Student: How does a binder grip a surface where oily and aromatic side chains lie among charges, mostly on loops? That is the problem at this site on PndC, a post-segregation killing protein from Enterobacteriaceae.

The target is: MTVSSTISVFCRDGVFRTVYCHLHGEPTWNGRILHTNYATGQLAEALVEHGDIRCLGPRCDKSAGHTLQNPVDGVTAYYGRDSGFRMDSEAREYRSFMEAIATESTEEVRFH

The starting nanobody is: EVQLVESGGGLVQAGGSLRLSCVASGIIIGDHPMAWYRQPPGNERDWVATILRKRLNYADSVKGRFTVSRDNAKNTLYLQMNSLEPEDTATYYCWDFDAVIWGQGTLVTVSS

Computed backbone of the complex, before any changes:
């Protein structure tokens, strides 16, 4: 059974941007990656910039050859950016964390 | 061993309805992000609809006419197609973003 989570980032423009993280979404595992690699507001905003996440990794910039079919170790896999197919997977914007939880209906890993 | 098998395609007159099925074997689809795509004759594969947990997204051309649903007890993804138009003629494919596999496709022909 896959454990999934939601990552919500309070961005500088005053909104929460929320993405889904499906594979390896265990809160303690993802929490450690987030705190180690995405600890500043700028890094957290970059993480959610590409939308919903299949698998969270320490780096989020796209490496050459990185796809869902052939993921590069340590690189975050995004459903939209890395699929090679059109898909609406953009981050969702909310005015409050409670609105994000109510709408996303999953276990949350919150940033900021 | 892992397969997605689409069925339910056929010839239908404009204005008609069809329900496509995508039965998974060798995996449990659970809450996997999944999508329907279609390939019109002589064209590229186009996105139709996505299910991502509880969120459903549709291409503008099918919104209001097509509905995606999932029955986990049957390990099956569905596409209900209403008010079919000749431009809906295509081979329809089921895609699983987590298993990273396609189905073999089912042909839908809509005659005027």
């Amino acid at each position: 059974m896959t454990v999934s989570s939601t990552i919500s980032v309070f961005c500088r423009d005053g909104v929460f941007r929320t993405v889904y993280c499906h594979l390896h979404g265990e809160p303690t595992w993802n929490g450690r990656i987030l705190h180690t690699n995405y600890a500043t507001g700028q890094l957290a905003e970059a993480l959610v910039e590409h939308g919903d996440i299949r698998c969270l990794g320490p780096r989020c910039d796209k490496s050459a050859g990185h796809t869902l079919q052939n993921p590069v170790d340590g690189v975050t896999a995004y459903y939209g950016r890395d699929s090679g197919f059109r898909m609406d997977s953009e981050a969702r914007e909310y005015r409050s964390f409670m609105e994000a939880i109510a709408t996303e209906s999953t276990e949350e890993v919150r940033f900021h | 061993e892992v397969q997605l098998v689409e069925s339910g395609g056929g010839l239908v007159q404009a204005g008609g309805s069809l329900r496509l099925s995508c039965v998974a074997s060798g995996i449990i689809i659970g809450d996997h992000p999944m999508a329907w795509y279609r390939q019109p004759p002589g064209n590229e594969r186009d996105w139709v609809a996505t299910i991502l947990r509880k969120r459903l997204n549709y291409a503008d051309s099918v919104k209001g006419r097509f509905t995606v649903s999932r029955d986990n007890a049957k390990n099956t993804l569905y596409l209900q197609m209403n008010s079919l138009e000749p431009e809906d003629t295509a081979t329809y494919y089921c895609w699983d973003f987590d298993a990273v596999i396609w189905g073999q496709g089912t042909l839908v022909t809509v005659s005027s």

Tutor: It has to cover the nonpolar groups while leaving the charged ones a partner or access to water. All structures and binding effects here come from computation rather than measurement. Numbering runs sequentially along each chain, and each variant is compared with the baseline, the best design so far.

Student: Is D31N/V100N deleterious to binding?

Tutor: Yes, it is predicted to be deleterious. In the baseline, D31 in CDR1 grazes target S4, Y20 and H22, while V100 in CDR3 rests against target Q69. The variant has no reliable pose, so the lost charge and the lost nonpolar surface remain equally plausible causes.

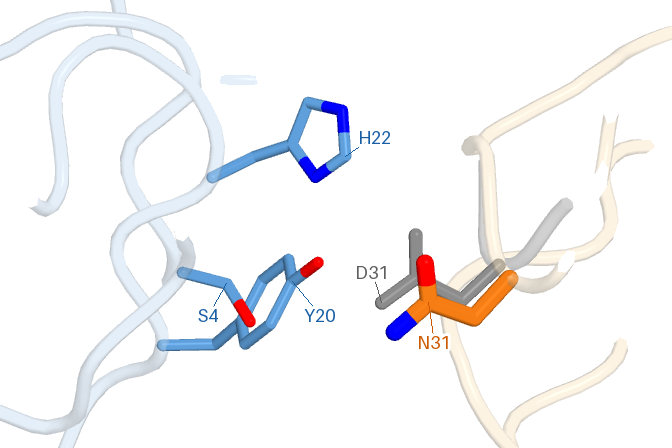
D31N near target S4, Y20 and H22, with the old side chain gray, the new one orange and target residues blue. Throughout, dashed lines are the polar contacts of just the one model drawn; the discussion ignores those that don't recur across predictions.

Student: I'm curious whether H32M/N57R/V100N leaves the target bound more firmly.

Tutor: No, less firmly, by prediction. Binder H32 originally brushes target H22, and N57 in CDR2 lies against target D88. Arginine might seem a natural partner for that aspartate, but no dependable pose emerges. V100N recurs, which makes it a suspect without isolating it.

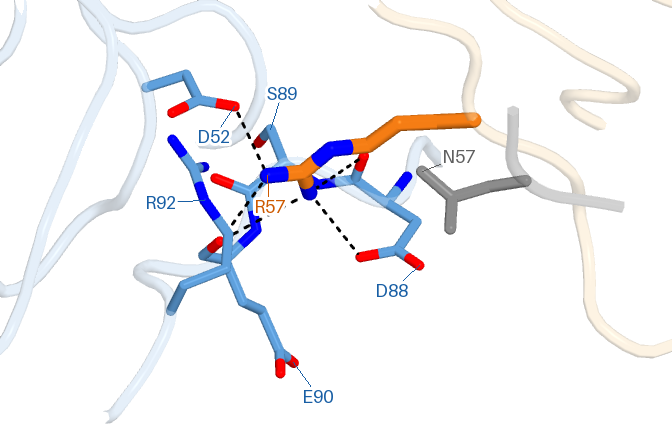
N57R among target D52, D88, E90 and R92.

Student: Verdict on R53E/R55H/D98T?

Tutor: Detrimental, as modelled. In the baseline, binder R53 leans on target Y20, R55 forms a salt bridge with target D52, and D98 hydrogen-bonds to target H22 and Y79. Altering all three charges may disrupt that network, though the new placement is uncertain.

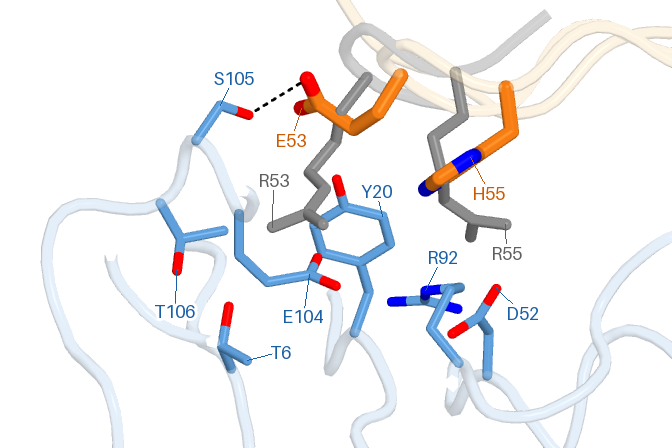
R55H and R53E near target Y20, D52, R92 and E104.

Student: Does L52D/R53E/R55L strengthen or weaken the complex?

Tutor: It is predicted to weaken it. Binder L52 normally sits against target D52 and M87. These changes make CDR2 acidic beside a target carboxylate and remove its salt-bridge partner. Repulsion is a reasonable inference, without a trustworthy pose to check.

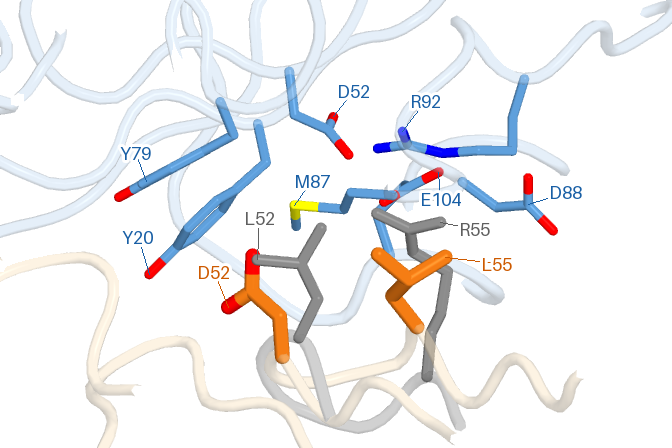
L52D and R55L laid onto the baseline pose, near target D52, M87 and R92.

Student: Does T50F/K54L/F97I enhance binding?

Tutor: No, predicted binding is about the same, so the baseline stays. The pose shifts, and binder F50 reaches target Y79 and S89 as well as M87. Binder I97 keeps target Y79 and M87 but loses S83 and a backbone hydrogen bond to R54. Gains and losses may cancel.

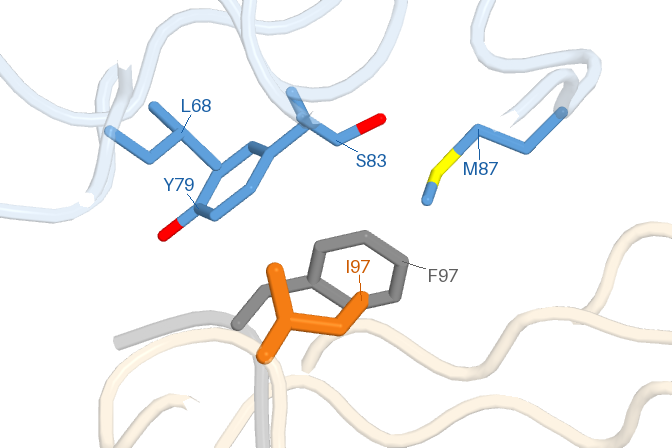
F97I among target L68, Y79, S83 and M87.

Student: Is binding impaired by P33H/D98Y?

Tutor: Yes, impaired in the prediction. Binder P33 and D98 both lie against target Y79. Larger rings might crowd it, and tyrosine removes the hydrogen-bonding carboxylate, but the variant cannot be placed with confidence.

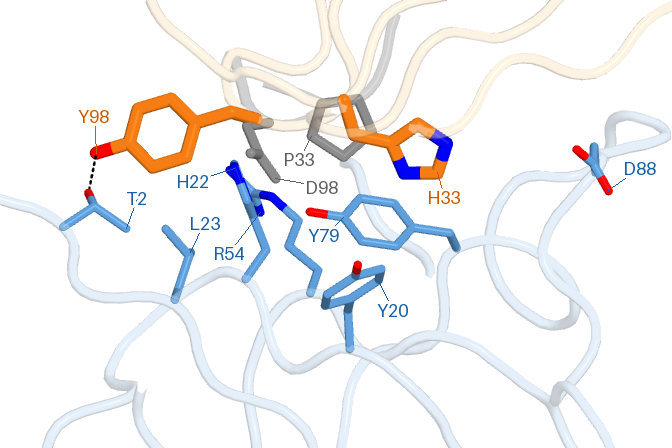
D98Y and P33H near target H22, R54 and Y79.

Student: Is P33V/K54G/V100F deleterious?

Tutor: No, it is predicted to be advantageous, and becomes the baseline. Where valine met only target Q69, binder F100 also covers target R54 and L68. Binder V33 stays on target Y79, position 54 has no lasting contact either way, and F97 loses its backbone hydrogen bond. The broader ring at 100 is a plausible explanation, though it is not isolated.

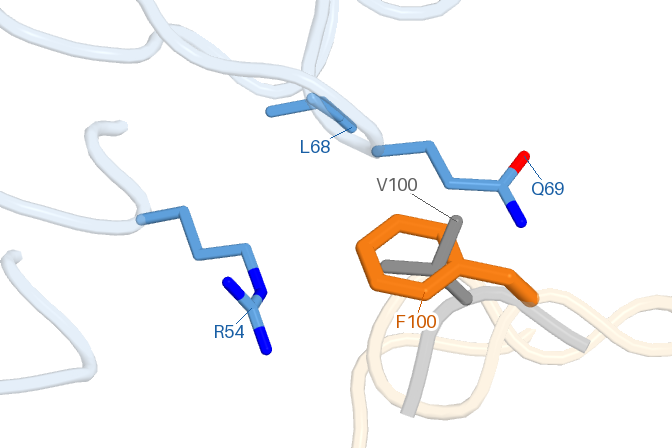
V100F beside target R54, L68 and Q69.

Student: Does G30S/N57T leave the target held more firmly than this new baseline does?

Tutor: Yes, more firmly as computed, and both changes carry forward. Binder N57's hydrogen bond to the backbone of target D88 gives way to threonine nestling against that residue. Binder position 30 makes no steady contact before or after. The contacts don't clearly explain the gain.

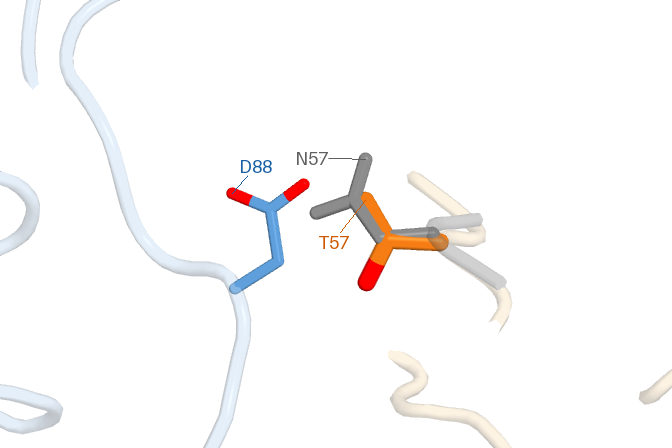
N57T beside target D88.

Student: Verdict on I28T/R53G?

Tutor: Neutral in the prediction, so neither is kept. Binder position 28 stays out of steady contact. R53 now rests on target Y20 and hydrogen-bonds to target T106, whereas glycine only skims that surface. New hydrogen bonds from binder D31's backbone and D98 to target H22 may compensate.

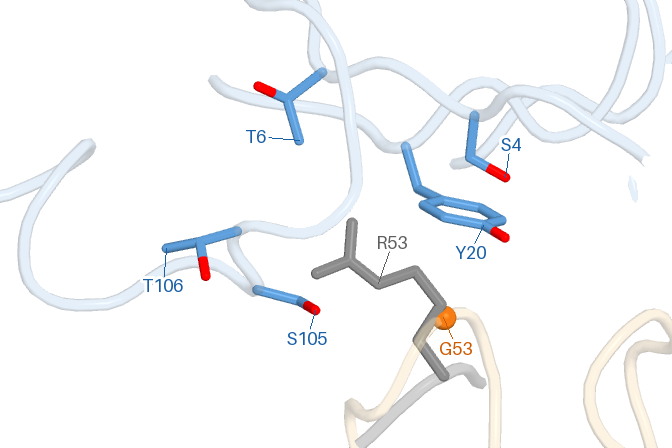
R53G near target Y20, S105 and T106.

Student: Does R55Q/T57H/W95M strengthen or weaken the complex?

Tutor: It weakens the modelled complex. Binder R55, T57 and W95 sit against target R92, D88 and F85, respectively. Glutamine and histidine barely reach their partners, and methionine has no steady one, suggesting looser packing at all three places.

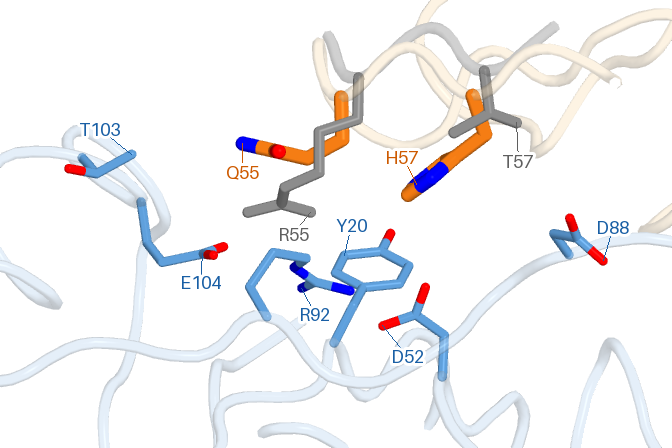
R55Q and T57H near target D88, R92 and E104.

Student: Does T57V/W95L enhance binding?

Tutor: No, it reduces predicted binding. Binder V57 still meets target D88, and L95 still meets target F85. Binder D98 trades packing against target Y79 for a hydrogen bond to target H22. Threonine's hydroxyl may suit an acidic neighbour better than valine's methyl, but the contacts leave the cause open.

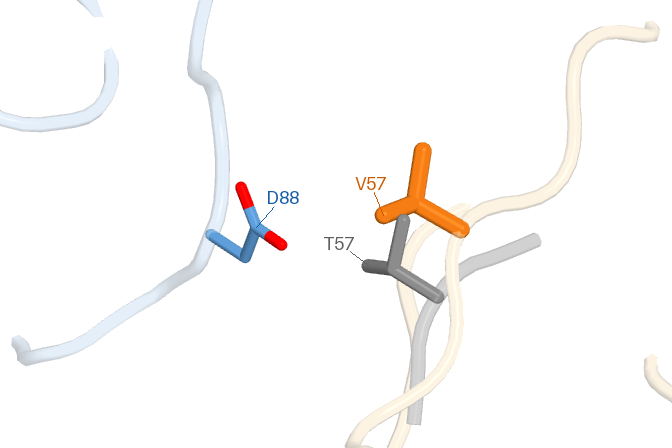
T57V beside target D88.

Student: Is binding impaired by R53Y/T57H/F100H?

Tutor: Yes, severely, according to the prediction. No convincing pose remains. Histidine is smaller and more polar than binder F100 and may cover target R54, L68 and Q69 poorly, although the contacts with target T106 and D88 are also at stake.

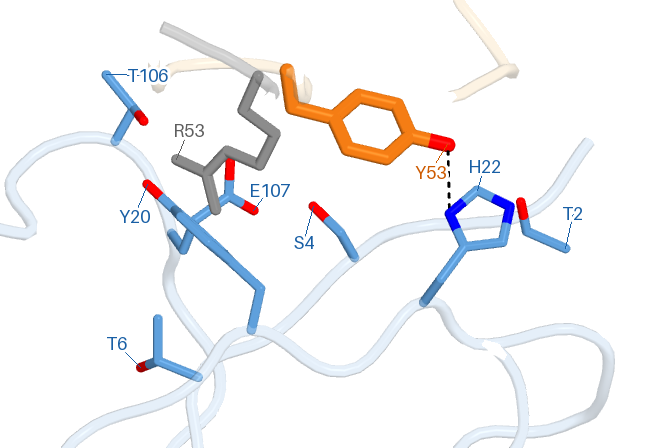
R53Y near target Y20, T106 and E107.

Student: Is L52D/D98G/F100G deleterious?

Tutor: Yes, it is predicted to be highly deleterious. The glycines remove binder F100's ring and the D98 carboxylate, which now pairs with target R54. Aspartate at binder position 52 would again face target D52. Any of these could matter, and the pose is unresolved.

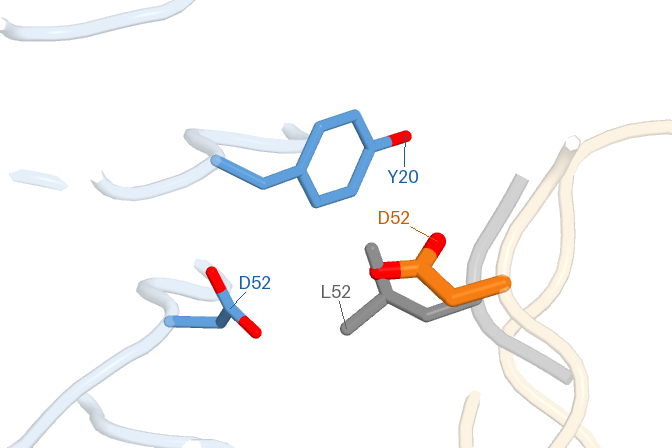
L52D laid onto the baseline pose, beside target Y20 and D52.

Student: I'm curious whether V33W/R55I/F97L holds the target more firmly.

Tutor: No, less firmly in the model. Binder F97 fits among target L68, Y79, S83, F85 and M87, and leucine retains only Y79 and M87. Binder W33 adds contact with target D52, and I55 stays against target R92. Reduced filling at 97 may contribute, though isoleucine there was tolerated alongside other changes.

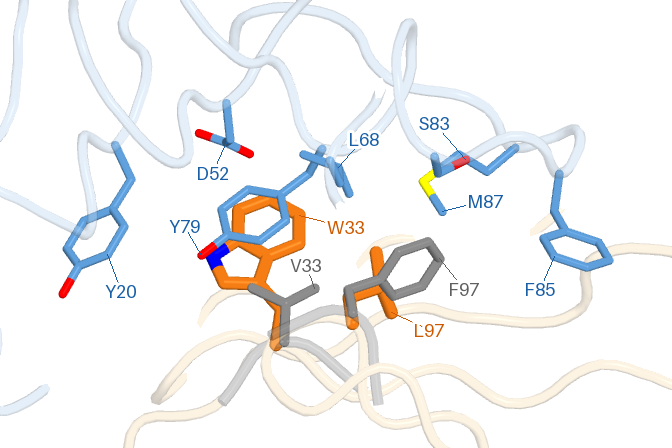
F97L and V33W among target D52, L68, Y79, F85 and M87.

Student: Verdict on R53S/W95M/D98V?

Tutor: Detrimental, as computed. Binder S53 keeps target Y20 but loses T106, and M95 scarcely reaches target F85. Binder V98 preserves the backbone hydrogen bond to target R54, but loses the salt bridge and the bond to target Y79. That suggests the carboxylate itself is useful.

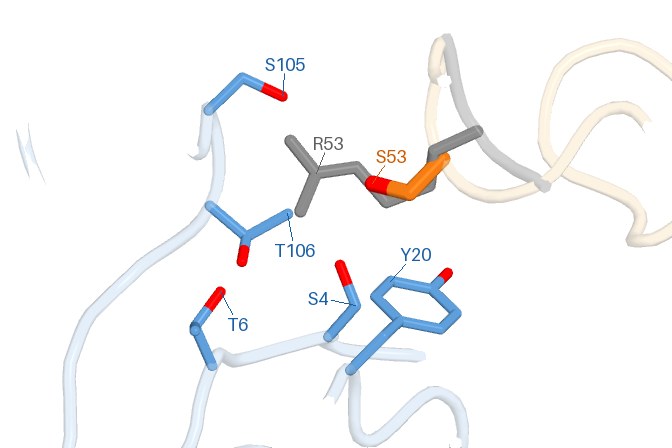
R53S near target Y20, S105 and T106.

Student: Does D31Y/R55L/F100Y strengthen or weaken the complex?

Tutor: It is expected to weaken it greatly. Binder Y100 leaves target R54, gaining F85 and a hydrogen bond to the S83 backbone. Binder Y31 makes a backbone hydrogen bond to target H22, L55 stays on target R92, and T57 loses target D88. These contacts hardly explain so large a drop; new hydrogen bonds guarantee nothing.

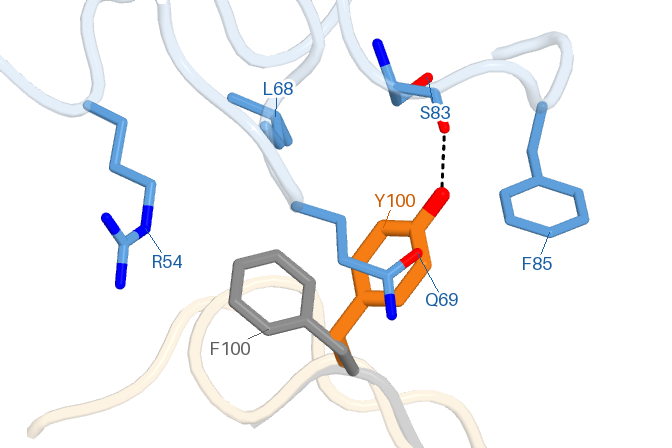
F100Y among target R54, L68, Q69, S83 and F85.

Student: Does D31Q/L52Y/R55N enhance binding?

Tutor: No, it sharply reduces predicted binding. Binder Y52 keeps target Y20 but loses target D52, while N55 leaves target R92 to hydrogen-bond with target E108. Binder Q31 bonds through its backbone to target H22. Binder T57 and D98 also lose contacts, so the disturbance may spread beyond the changed positions.

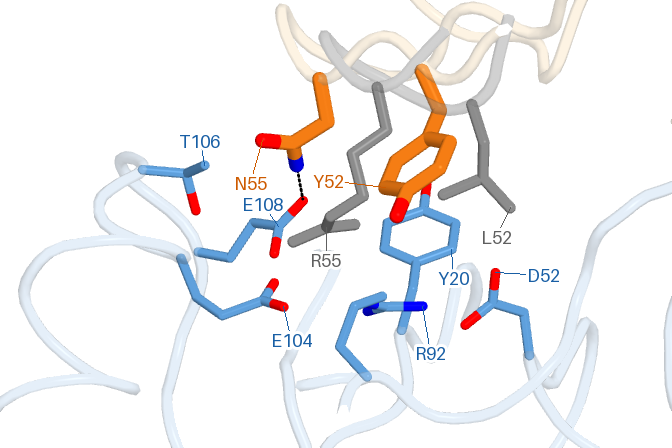
R55N and L52Y near target Y20, D52, R92 and E108.

Student: Is binding impaired by L52W/R55E/D98H?

Tutor: Yes, heavily in the prediction, with no credible pose. Histidine cannot reproduce binder D98's salt bridge to target R54. Tryptophan may also crowd target Y20 and D52, while glutamate brings another negative charge toward the target's acidic residues.

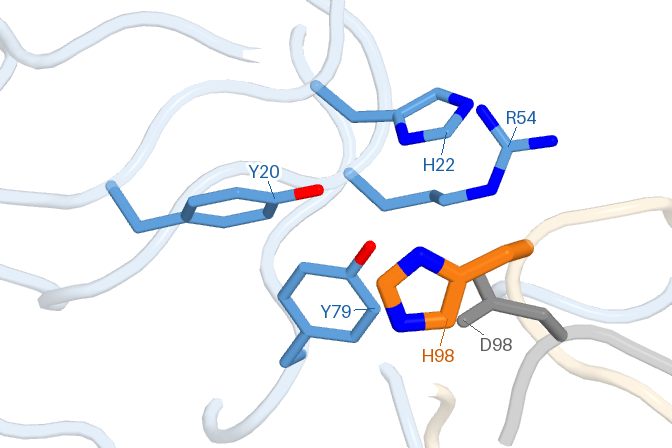
D98H near target H22, R54 and Y79.

Student: Is H32D/R53G/W95L deleterious?

Tutor: No, it is predicted to be advantageous, and all three are kept. Binder D32 now grazes target H22, which gains a hydrogen bond from binder D31's backbone. G53 gives up target T106, and L95 maintains contact with target F85. R53G and W95L appeared in neutral and weaker variants, respectively, so H32D or the combination may be responsible. The contacts don't settle it.

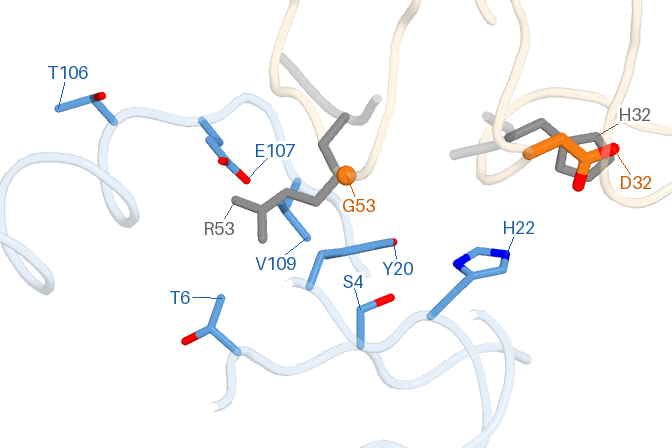
R53G and H32D near target Y20, H22 and T106.

Student: Which design is best overall?

Tutor: That one, carrying G30S/H32D/P33V/R53G/K54G/N57T/W95L/V100F. It is predicted to bind far better than the start, with moderate confidence in the modelled interface.

Its sequence is: EVQLVESGGGLVQAGGSLRLSCVASGIIISDDVMAWYRQPPGNERDWVATILGGRLTYADSVKGRFTVSRDNAKNTLYLQMNSLEPEDTATYYCLDFDAFIWGQGTLVTVSS

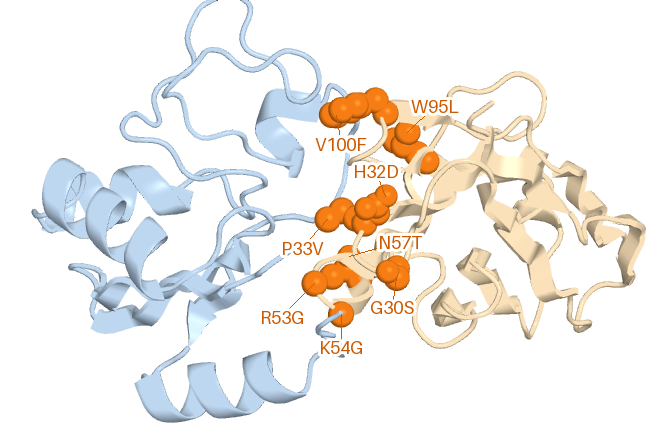
The final complex, with the target pale blue, the binder pale orange and side chains that differ from the start as orange spheres.

Student: What does this target want from a binder?

Tutor: The predictions favor a nonpolar CDR3 around a well-placed acid. Binder F97 fills the patch around target Y79, F85 and M87, and binder F100 covers target L68 and Q69. Between them, D98 pairs with target R54 and hydrogen-bonds to target H22 and Y79. Binder L95 and framework W102 meet target F85, binder V33 meets target Y79, and framework Y37 and W47 hold the target loop around R86.

In CDR2, they favor leucine at 52 against target Y20 and D52, arginine at 55 to pair with target D52 and E107, and threonine at 57 beside target D88. Glycine is acceptable at binder positions 53 and 54.

They disfavor variants that replace binder D98 or R55, put an acid or a bulky ring at 52, or put glycine or a polar group, even tyrosine's hydroxyl, at 100. Because the changes always come in groups, each of these preferences is an inference.